# Fitting a nanobody to a DUF1905 domain

The surface this nanobody covers is a patch of strands and loops, rich in aromatic side chains and bordered by lysines and arginines. It belongs to a DUF1905 domain-containing protein from Campylobacterota.

Target sequence: MCNTIQKSYKFKSVLIQPNGWVFAPLPSSLKIEAVHPFGRTPIVATIDNNSWNTSIWTQKDGQSMIAIPKKIRGSLCKGDTVKIKFIFDHDRFV

Starting binder: EVQLQESGGGLVQAGGSLRLSCAASGSLSRFLSVGWYRQAPGKQREVVAVIIFNGDKYYVDSVKGRFTISRDNAKNTVYLQMNSLKPEDTAVYYCNVLGHYEGDTFEWGKGTLVTVSS

Computed backbone of the complex, before any changes:
């Protein structure tokens, strides 16, 4: 049996809410090398012990962020700091 | 849940134009992305054009300069203006939204057929 270890990424982020969704911006030092043609990169993200399938959205100016569903963030909102871990979900790359 | 209904497909001569519409049962501003995909007979469904939450628009290379995606949030409708149509554009066109209420999940319309005759 061969175990595969995927690289995980971790960062802290201050949540923002520019529209109806709450986002966690990625730090500029964390470069996303595999970008989907329309700026979407599938990941499995984790906050505390809650994991969910989502995507990193990379805008044309290069800023990347992760949308945080209400079921995951609970009472966390704009201005709160979260710690996020993620791995790339290569099976969902378009 | 959201319902999507495509319209505007039909038969058109090469070089012609069509405008597809996709009416959503809910507010488009609640989605992370809205877009158009197409599936030709015997082929996999492919992306055509997408608008993401910040208004950035993306197009597959084969339609750049010919197709324009837009949306009207007051009407909860997304559009695909298709100009200079080619027989290779023949497909069923589907609209799609991502980020309904449970995260990164897609919702699909039933599709509208576009046939481009030579």
């Amino acid at each position: 049996m061969c175990n595969t270890i995927q690289k995980s990424y971790k960062f802290k982020s201050v949540l923002i809410q520019p529209n109806g969704w709450v986002f966690a911006p990625l730090p500029s030092s964390l470069k996303i090398e595999a970008v989907h043609p329309f700026g979407r990169t599938p990941i499995v993200a984790t906050i505390d012990n809650n994991s969910w399938n989502t995507s990193i959205w990379t805008q044309k100016d290069g800023q990347s962020m992760i949308a945080i569903p209400k079921k995951i963030r609970g009472s966390l909102c704009k201005g709160d700091t979260v710690k996020i871990k993620f791995i790339f979900d290569h099976d969902r790359f378009v | 849940e959201v319902q999507l209904q495509e319209s505007g497909g039909g038969l058109v001569q090469a070089g012609g134009s069509l405008r597809l519409s996709c009416a959503a049962s809910g507010s488009l501003s609640r989605f992370l992305s809205v877009g158009w995909y197409r599936q030709a007979p015997g082929k996999q469904r492919e992306v055509v054009a997408v608008i993401i939450f910040n208004g950035d628009k993306y197009y597959v290379d084969s339609v750049k300069g010919r197709f324009t995606i837009s949306r009207d949030n007051a009407k909860n409708t997304v559009y695909l203006q298709m100009n200079s149509l080619k027989p290779e554009d023949t497909a069923v066109y589907y609209c799609n939204v991502l980020g309904h209420y449970e995260g990164d999940t897609f919702e699909w319309g039933k599709g509208t057929l576009v046939t481009v005759s030579s």

Each mutant is made from, and compared with, the best binder so far, called the template. All structures and outcomes come from computational prediction, not from experiment. Numbering runs sequentially along each chain, without an antibody scheme. Residues belong to the binder unless marked as the target's, and CDR1, CDR2 and CDR3 are its three binding loops.

## 1. S33N

S33, in CDR1, rests against target W57. Changing it to asparagine yields a binder predicted to grip the target less firmly than the template.

N33 still meets the tryptophan, but D56 loses its packing against target K60. The larger side chain may nudge the neighboring loop out of position.

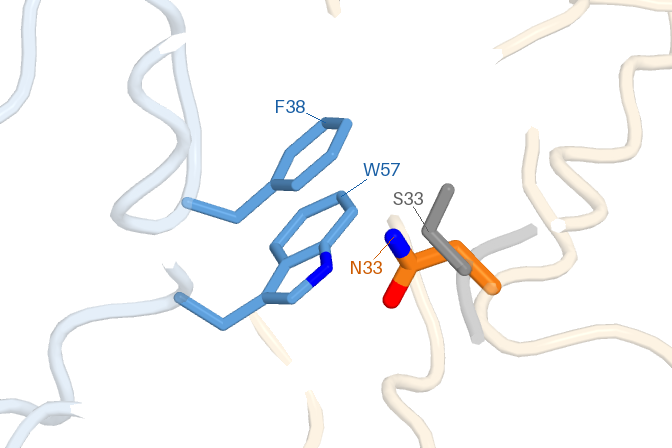
S33N near target F38 and W57, with the old side chain gray, the new one orange and target residues blue. These views use one predicted model apiece and draw its polar contacts as dashes; some don't hold up in repeat predictions, and the text doesn't count them.

## 2. L32V

L32, also in CDR1, nestles among target W21, F23, W57 and A67. With valine here, the computed association is disfavored relative to the template.

V32 keeps both tryptophans but loses target F23 and A67, while D104 gains contact with target N53. Valine, one carbon shorter, probably underfills this hydrophobic site.

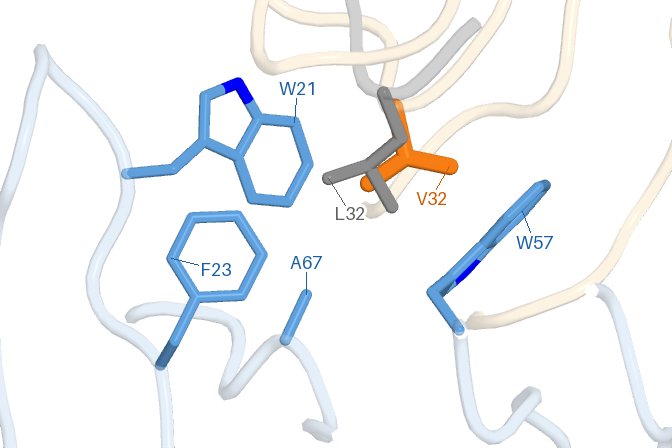
L32V among target W21, F23, W57 and A67.

## 3. L32Y

L32Y puts a phenol ring where leucine meets the same four target residues. This mutant is expected to bind far less avidly than the template.

No reliable binding arrangement emerges, so its contacts cannot be read. A plausible explanation is that tyrosine is too large and rigid for the space.

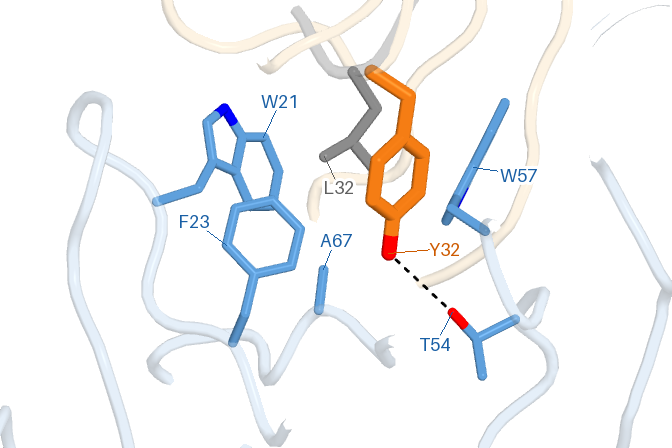
L32Y with target W21, F23, W57 and A67.

## 4. F31N

F31, in CDR1, only grazes target W21. With asparagine in its place, the predicted complex is far looser than the template's.

The mutant cannot be placed on the target with confidence. So faint an original contact does not explain this; the phenylalanine may instead support the shape of its own loop.

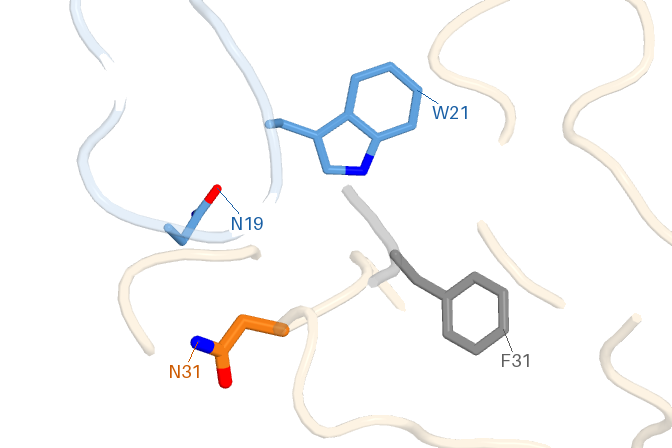
F31N, superimposed on the template's pose, near target N19 and W21.

## 5. L32K

L32K introduces a positive charge where leucine lies against target W21, F23, W57 and A67. The mutation is predicted to harm binding.

K32 retains three of these partners but loses target F23. Its hydrocarbon stem can partly imitate leucine, whereas its charged tip probably suits the nonpolar surroundings poorly.

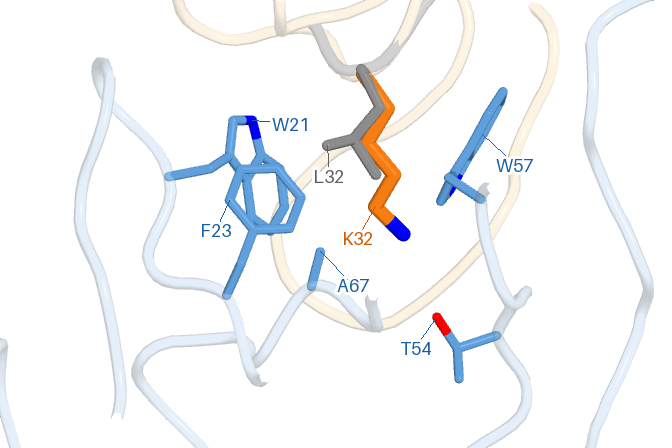
L32K among target W21, F23, W57 and A67.

## 6. F31I

F31I exchanges the ring that skims target W21 for a branched aliphatic group. The resulting binder is modelled to grip about as firmly as the template, which is kept.

I31 is equally peripheral, and R30 gains a hydrogen bond to the backbone of target G20. The contrast with asparagine suggests that this position needs hydrophobic character, though not necessarily a ring.

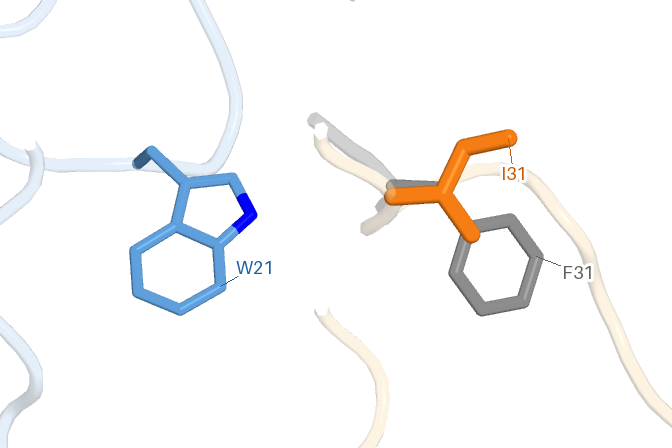
F31I beside target W21.

## 7. F53S

F53, in CDR2, presses against target F23, W57 and M65. For the binder carrying serine instead, the predicted association is strongly disfavored relative to the template.

Its placement on the target becomes uncertain. A small hydroxyl side chain presumably cannot cover two aromatic rings and a methionine.

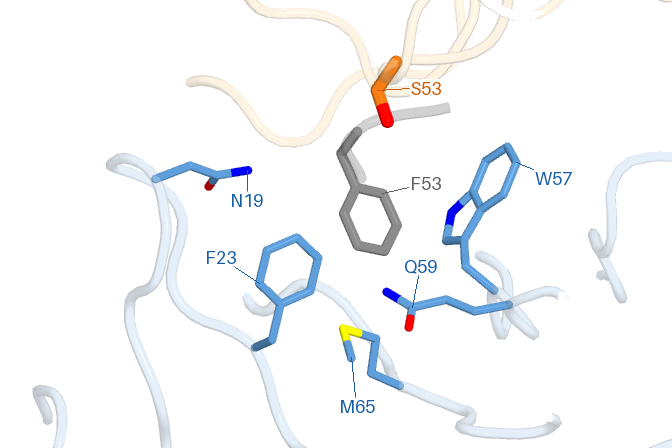
F53S facing target F23, W57 and M65.

## 8. F53L

F53L offers the same three target residues a leucine in place of the phenyl ring. This binder is expected to bind far less avidly than the template.

Again there is no dependable model of the complex. Hydrophobicity alone seems insufficient, and the broad, flat face of phenylalanine is probably what this patch requires.

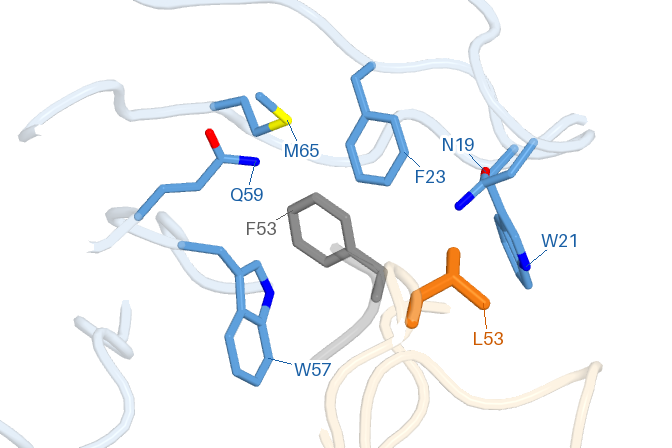
F53L with target W21, F23, W57 and M65.

## 9. H100N

H100, in CDR3, makes only glancing contact with target W21. With asparagine here, predicted binding is tighter, and the H100N mutant becomes the template.

N100 lies against target W21 and forms hydrogen bonds with target W52, T54 and the backbone of target N53. These bonds need not be the cause of the gain: a smaller side chain may simply fit better than the histidine ring.

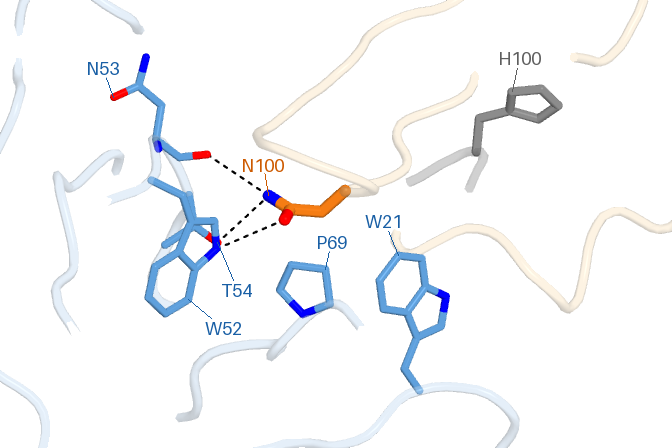
H100N near target W21, W52, N53 and T54, with the previous binder superimposed on the new pose.

## 10. Y101K

Y101K places lysine at a CDR3 position that lightly brushes target W21, P69 and K71. The mutation has little consequence for predicted binding and is not retained.

K101 merely skirts target P69, K70 and K71. N100 loses all three of its hydrogen bonds to the target, which suggests that they contribute little net stability.

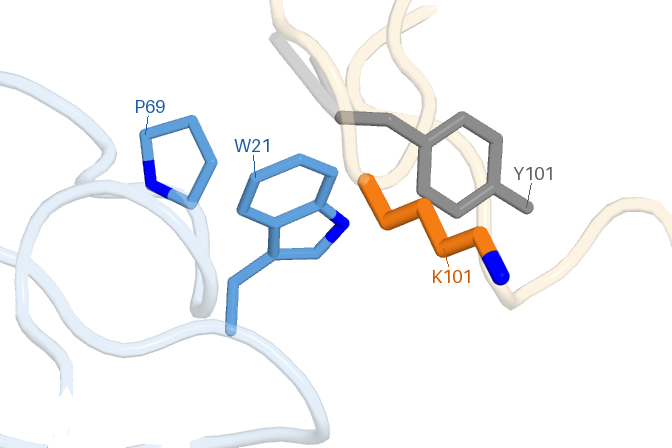
Y101K beside target W21 and P69.

## 11. S33V

S33V replaces the serine lying on target W57 with a branched, nonpolar residue. It yields a binder computed to grip far less firmly than the template.

V33 still touches the tryptophan, but N100 loses its bonds to target W52 and N53, and E102 no longer packs against target K71. Extra bulk here may shift the binder enough to disturb CDR3.

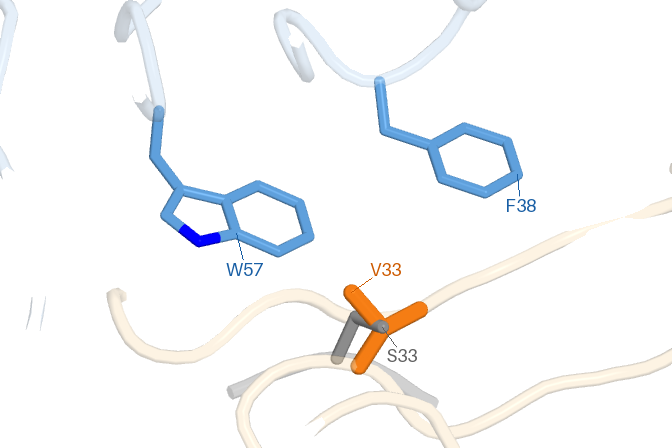
S33V near target F38 and W57.

## 12. F31D

F31D puts a carboxylate in place of the ring at the edge of target W21. The modelled association is strongly disfavored relative to the template.

No trustworthy bound position is found. Aspartate thus behaves like asparagine, supporting the inference that CDR1 relies on a hydrophobic residue here to hold its shape.

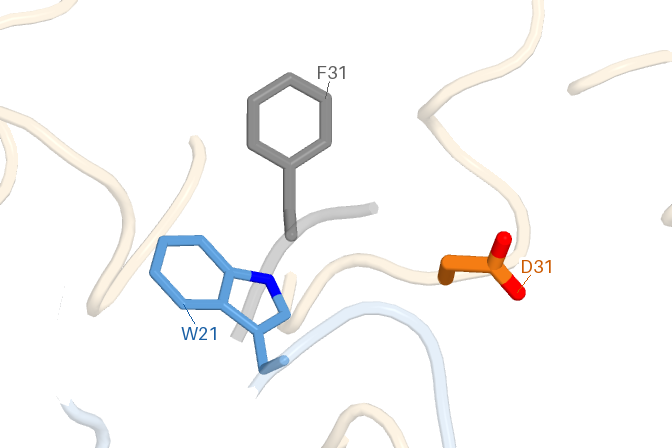
F31D, superimposed on the template's pose, beside target W21.

## 13. Y58W

Y58, in CDR2, covers target P37, F38, G39 and K60 and hydrogen-bonds to the backbone of target T58. With tryptophan substituted, the mutant is expected to bind about as avidly as the template, so tyrosine stays.

W58 contacts only target P37 and F38. An aromatic face against this loop may matter more than the hydrogen bond.

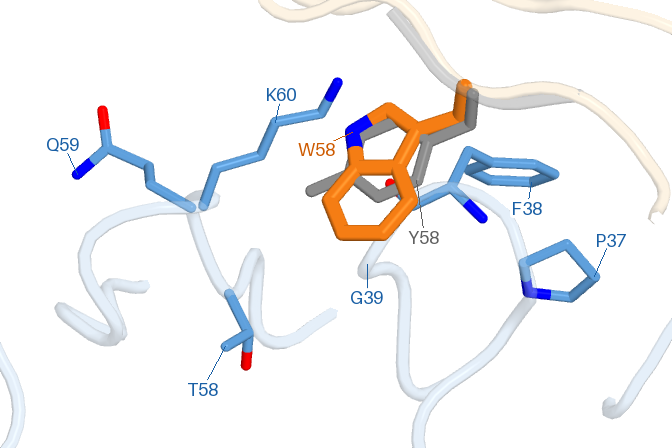
Y58W with target P37, F38, G39, T58 and K60.

## 14. N100A

N100A removes the amide from a residue that contacts target W21 and bonds to target W52, N53 and T54. Predicted binding is on par with the template, which keeps N100.

A100 has no persistent target contact. The earlier gain from H100N therefore probably owes more to removing histidine than to adding hydrogen bonds, which must compete with water.

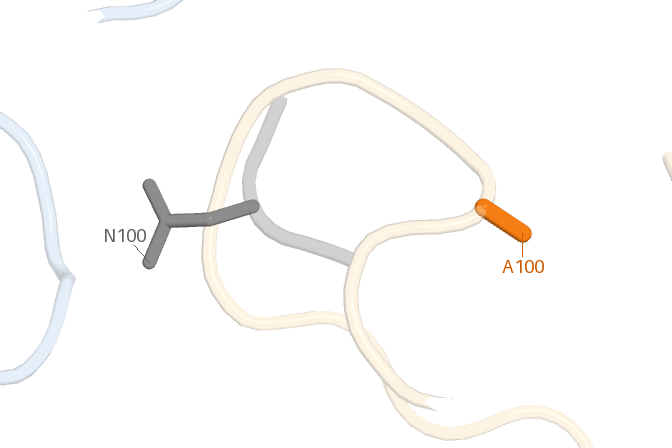
N100A, with the template superimposed on the new pose and no target residue close enough to draw.

## 15. Y58E

Y58E brings a negative charge to the site where tyrosine spans target P37, F38, G39 and K60 and bonds to target T58. The computed effect on binding is harmful.

E58 forms a salt bridge with target K60 but packs only against target F38, which I52 now also touches. Hydrogen bonds from N54 to target Q59 and from N100 to target N53 disappear. The ion pair apparently cannot repay the loss of aromatic packing.

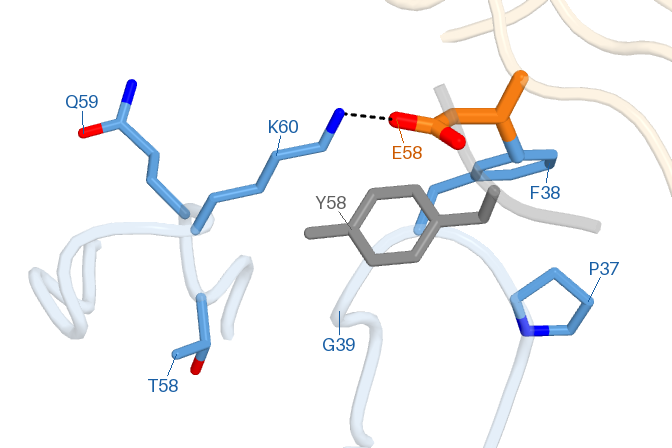
Y58E with target P37, F38, T58, Q59 and K60.

## 16. G99S

G99, in CDR3, scarcely reaches target W21. Changing it to serine yields a binder predicted to grip more firmly, and G99S joins H100N in the template.

S99 now sits against that tryptophan. The added contact may explain the gain, and replacing a flexible glycine may also steady the loop.

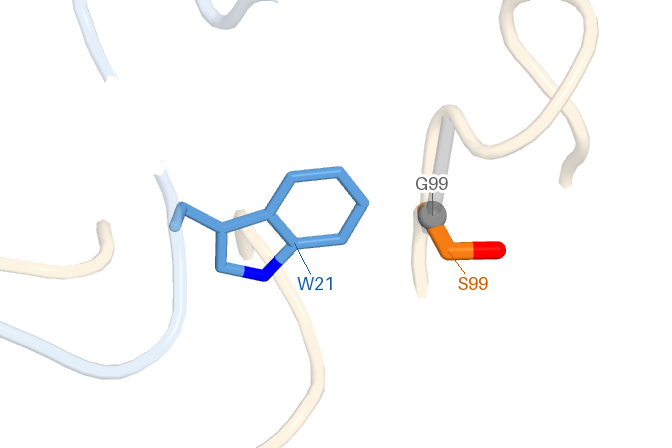
G99S beside target W21.

## 17. Y101S

In the current template, Y101 leans on target W21. For the binder carrying Y101S, the predicted association is disfavored.

S101 only grazes target W21, P69 and K71. S99 also loses its packing with target W21, and Y58 its contacts with target G39 and T58. Since lysine is tolerated in the earlier template, a long side chain here may help seat CDR3.

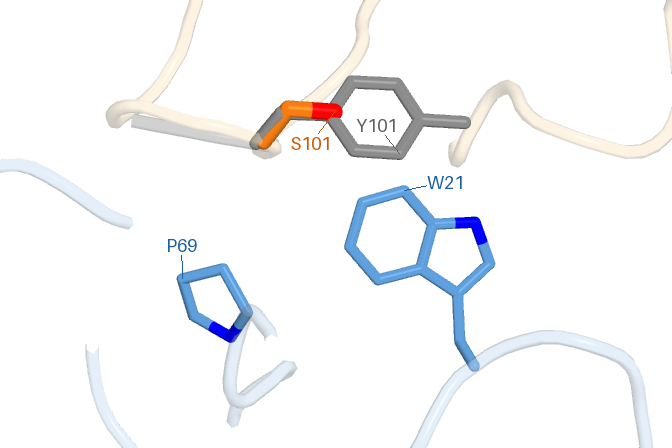
Y101S near target W21 and P69.

## 18. S33T

S33T adds a methyl group to the serine that touches target W57. This mutant is expected to bind less avidly than the template.

T33 keeps that contact, but R30 loses its backbone hydrogen bond to target W21, I52 its packing with target W57, and N54 its packing with target Q59. Even with the hydroxyl preserved, there seems to be too little room for a larger residue.

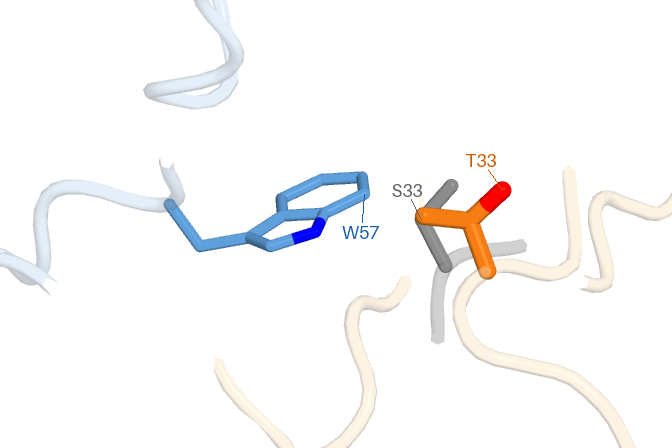
S33T beside target W57.

## 19. N100M

N100M substitutes a long, nonpolar side chain for the asparagine that meets target W21, W52, N53 and T54. The predicted complex is far looser than the template's.

M100 packs against target W21, T54, A67 and P69. However, S33 loses its packing with target W57, N54 its packing with target Q59, and D56 its hydrogen bond to target K60. Accommodating methionine probably displaces the other loops, consistent with a preference for small residues here.

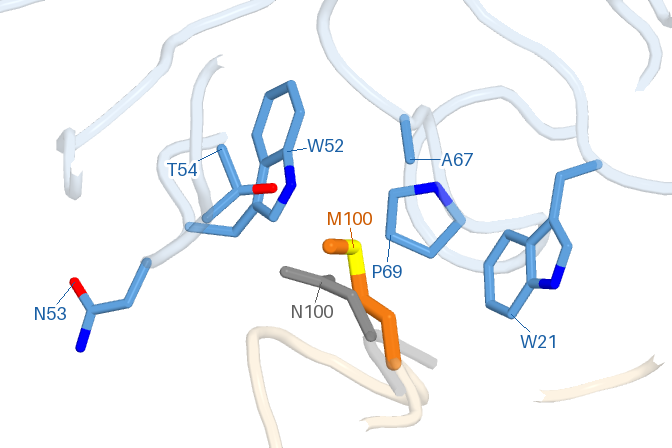
N100M among target W21, T54, A67 and P69.

## What this target wants from a binder

The best design carries H100N+G99S. Its interface is modelled with confidence, and its predicted binding is far better than that of the starting binder.

Final binder: EVQLQESGGGLVQAGGSLRLSCAASGSLSRFLSVGWYRQAPGKQREVVAVIIFNGDKYYVDSVKGRFTISRDNAKNTVYLQMNSLKPEDTAVYYCNVLSNYEGDTFEWGKGTLVTVSS

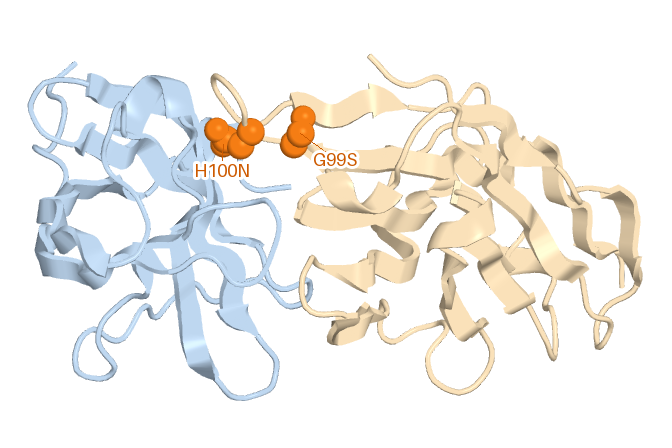
The whole final complex, with the target pale blue, the binder pale orange and the side chains of H100N+G99S as orange spheres.

The predictions favor a close fit to the aromatic patch formed by target W21, F23 and W57. Leucine at binder position 32 and phenylalanine at 53 outperform every replacement tried, as does the small serine at 33. Position 31 favors a hydrophobic residue despite hardly touching the target, and position 58 favors an aromatic ring against the loop containing target F38.

In CDR3, the predictions favor serine over glycine at 99, a compact asparagine or alanine at 100, and a long side chain at 101. E102 forms a modelled salt bridge with target K71, as does D104 with target R40 and R92, although no mutant tests either residue.

The predictions argue against added bulk at 33 or 100, polar residues at 31, and loss of the ring at 53 or 58. A new salt bridge or extra local packing is not enough if the rest of the interface gives way.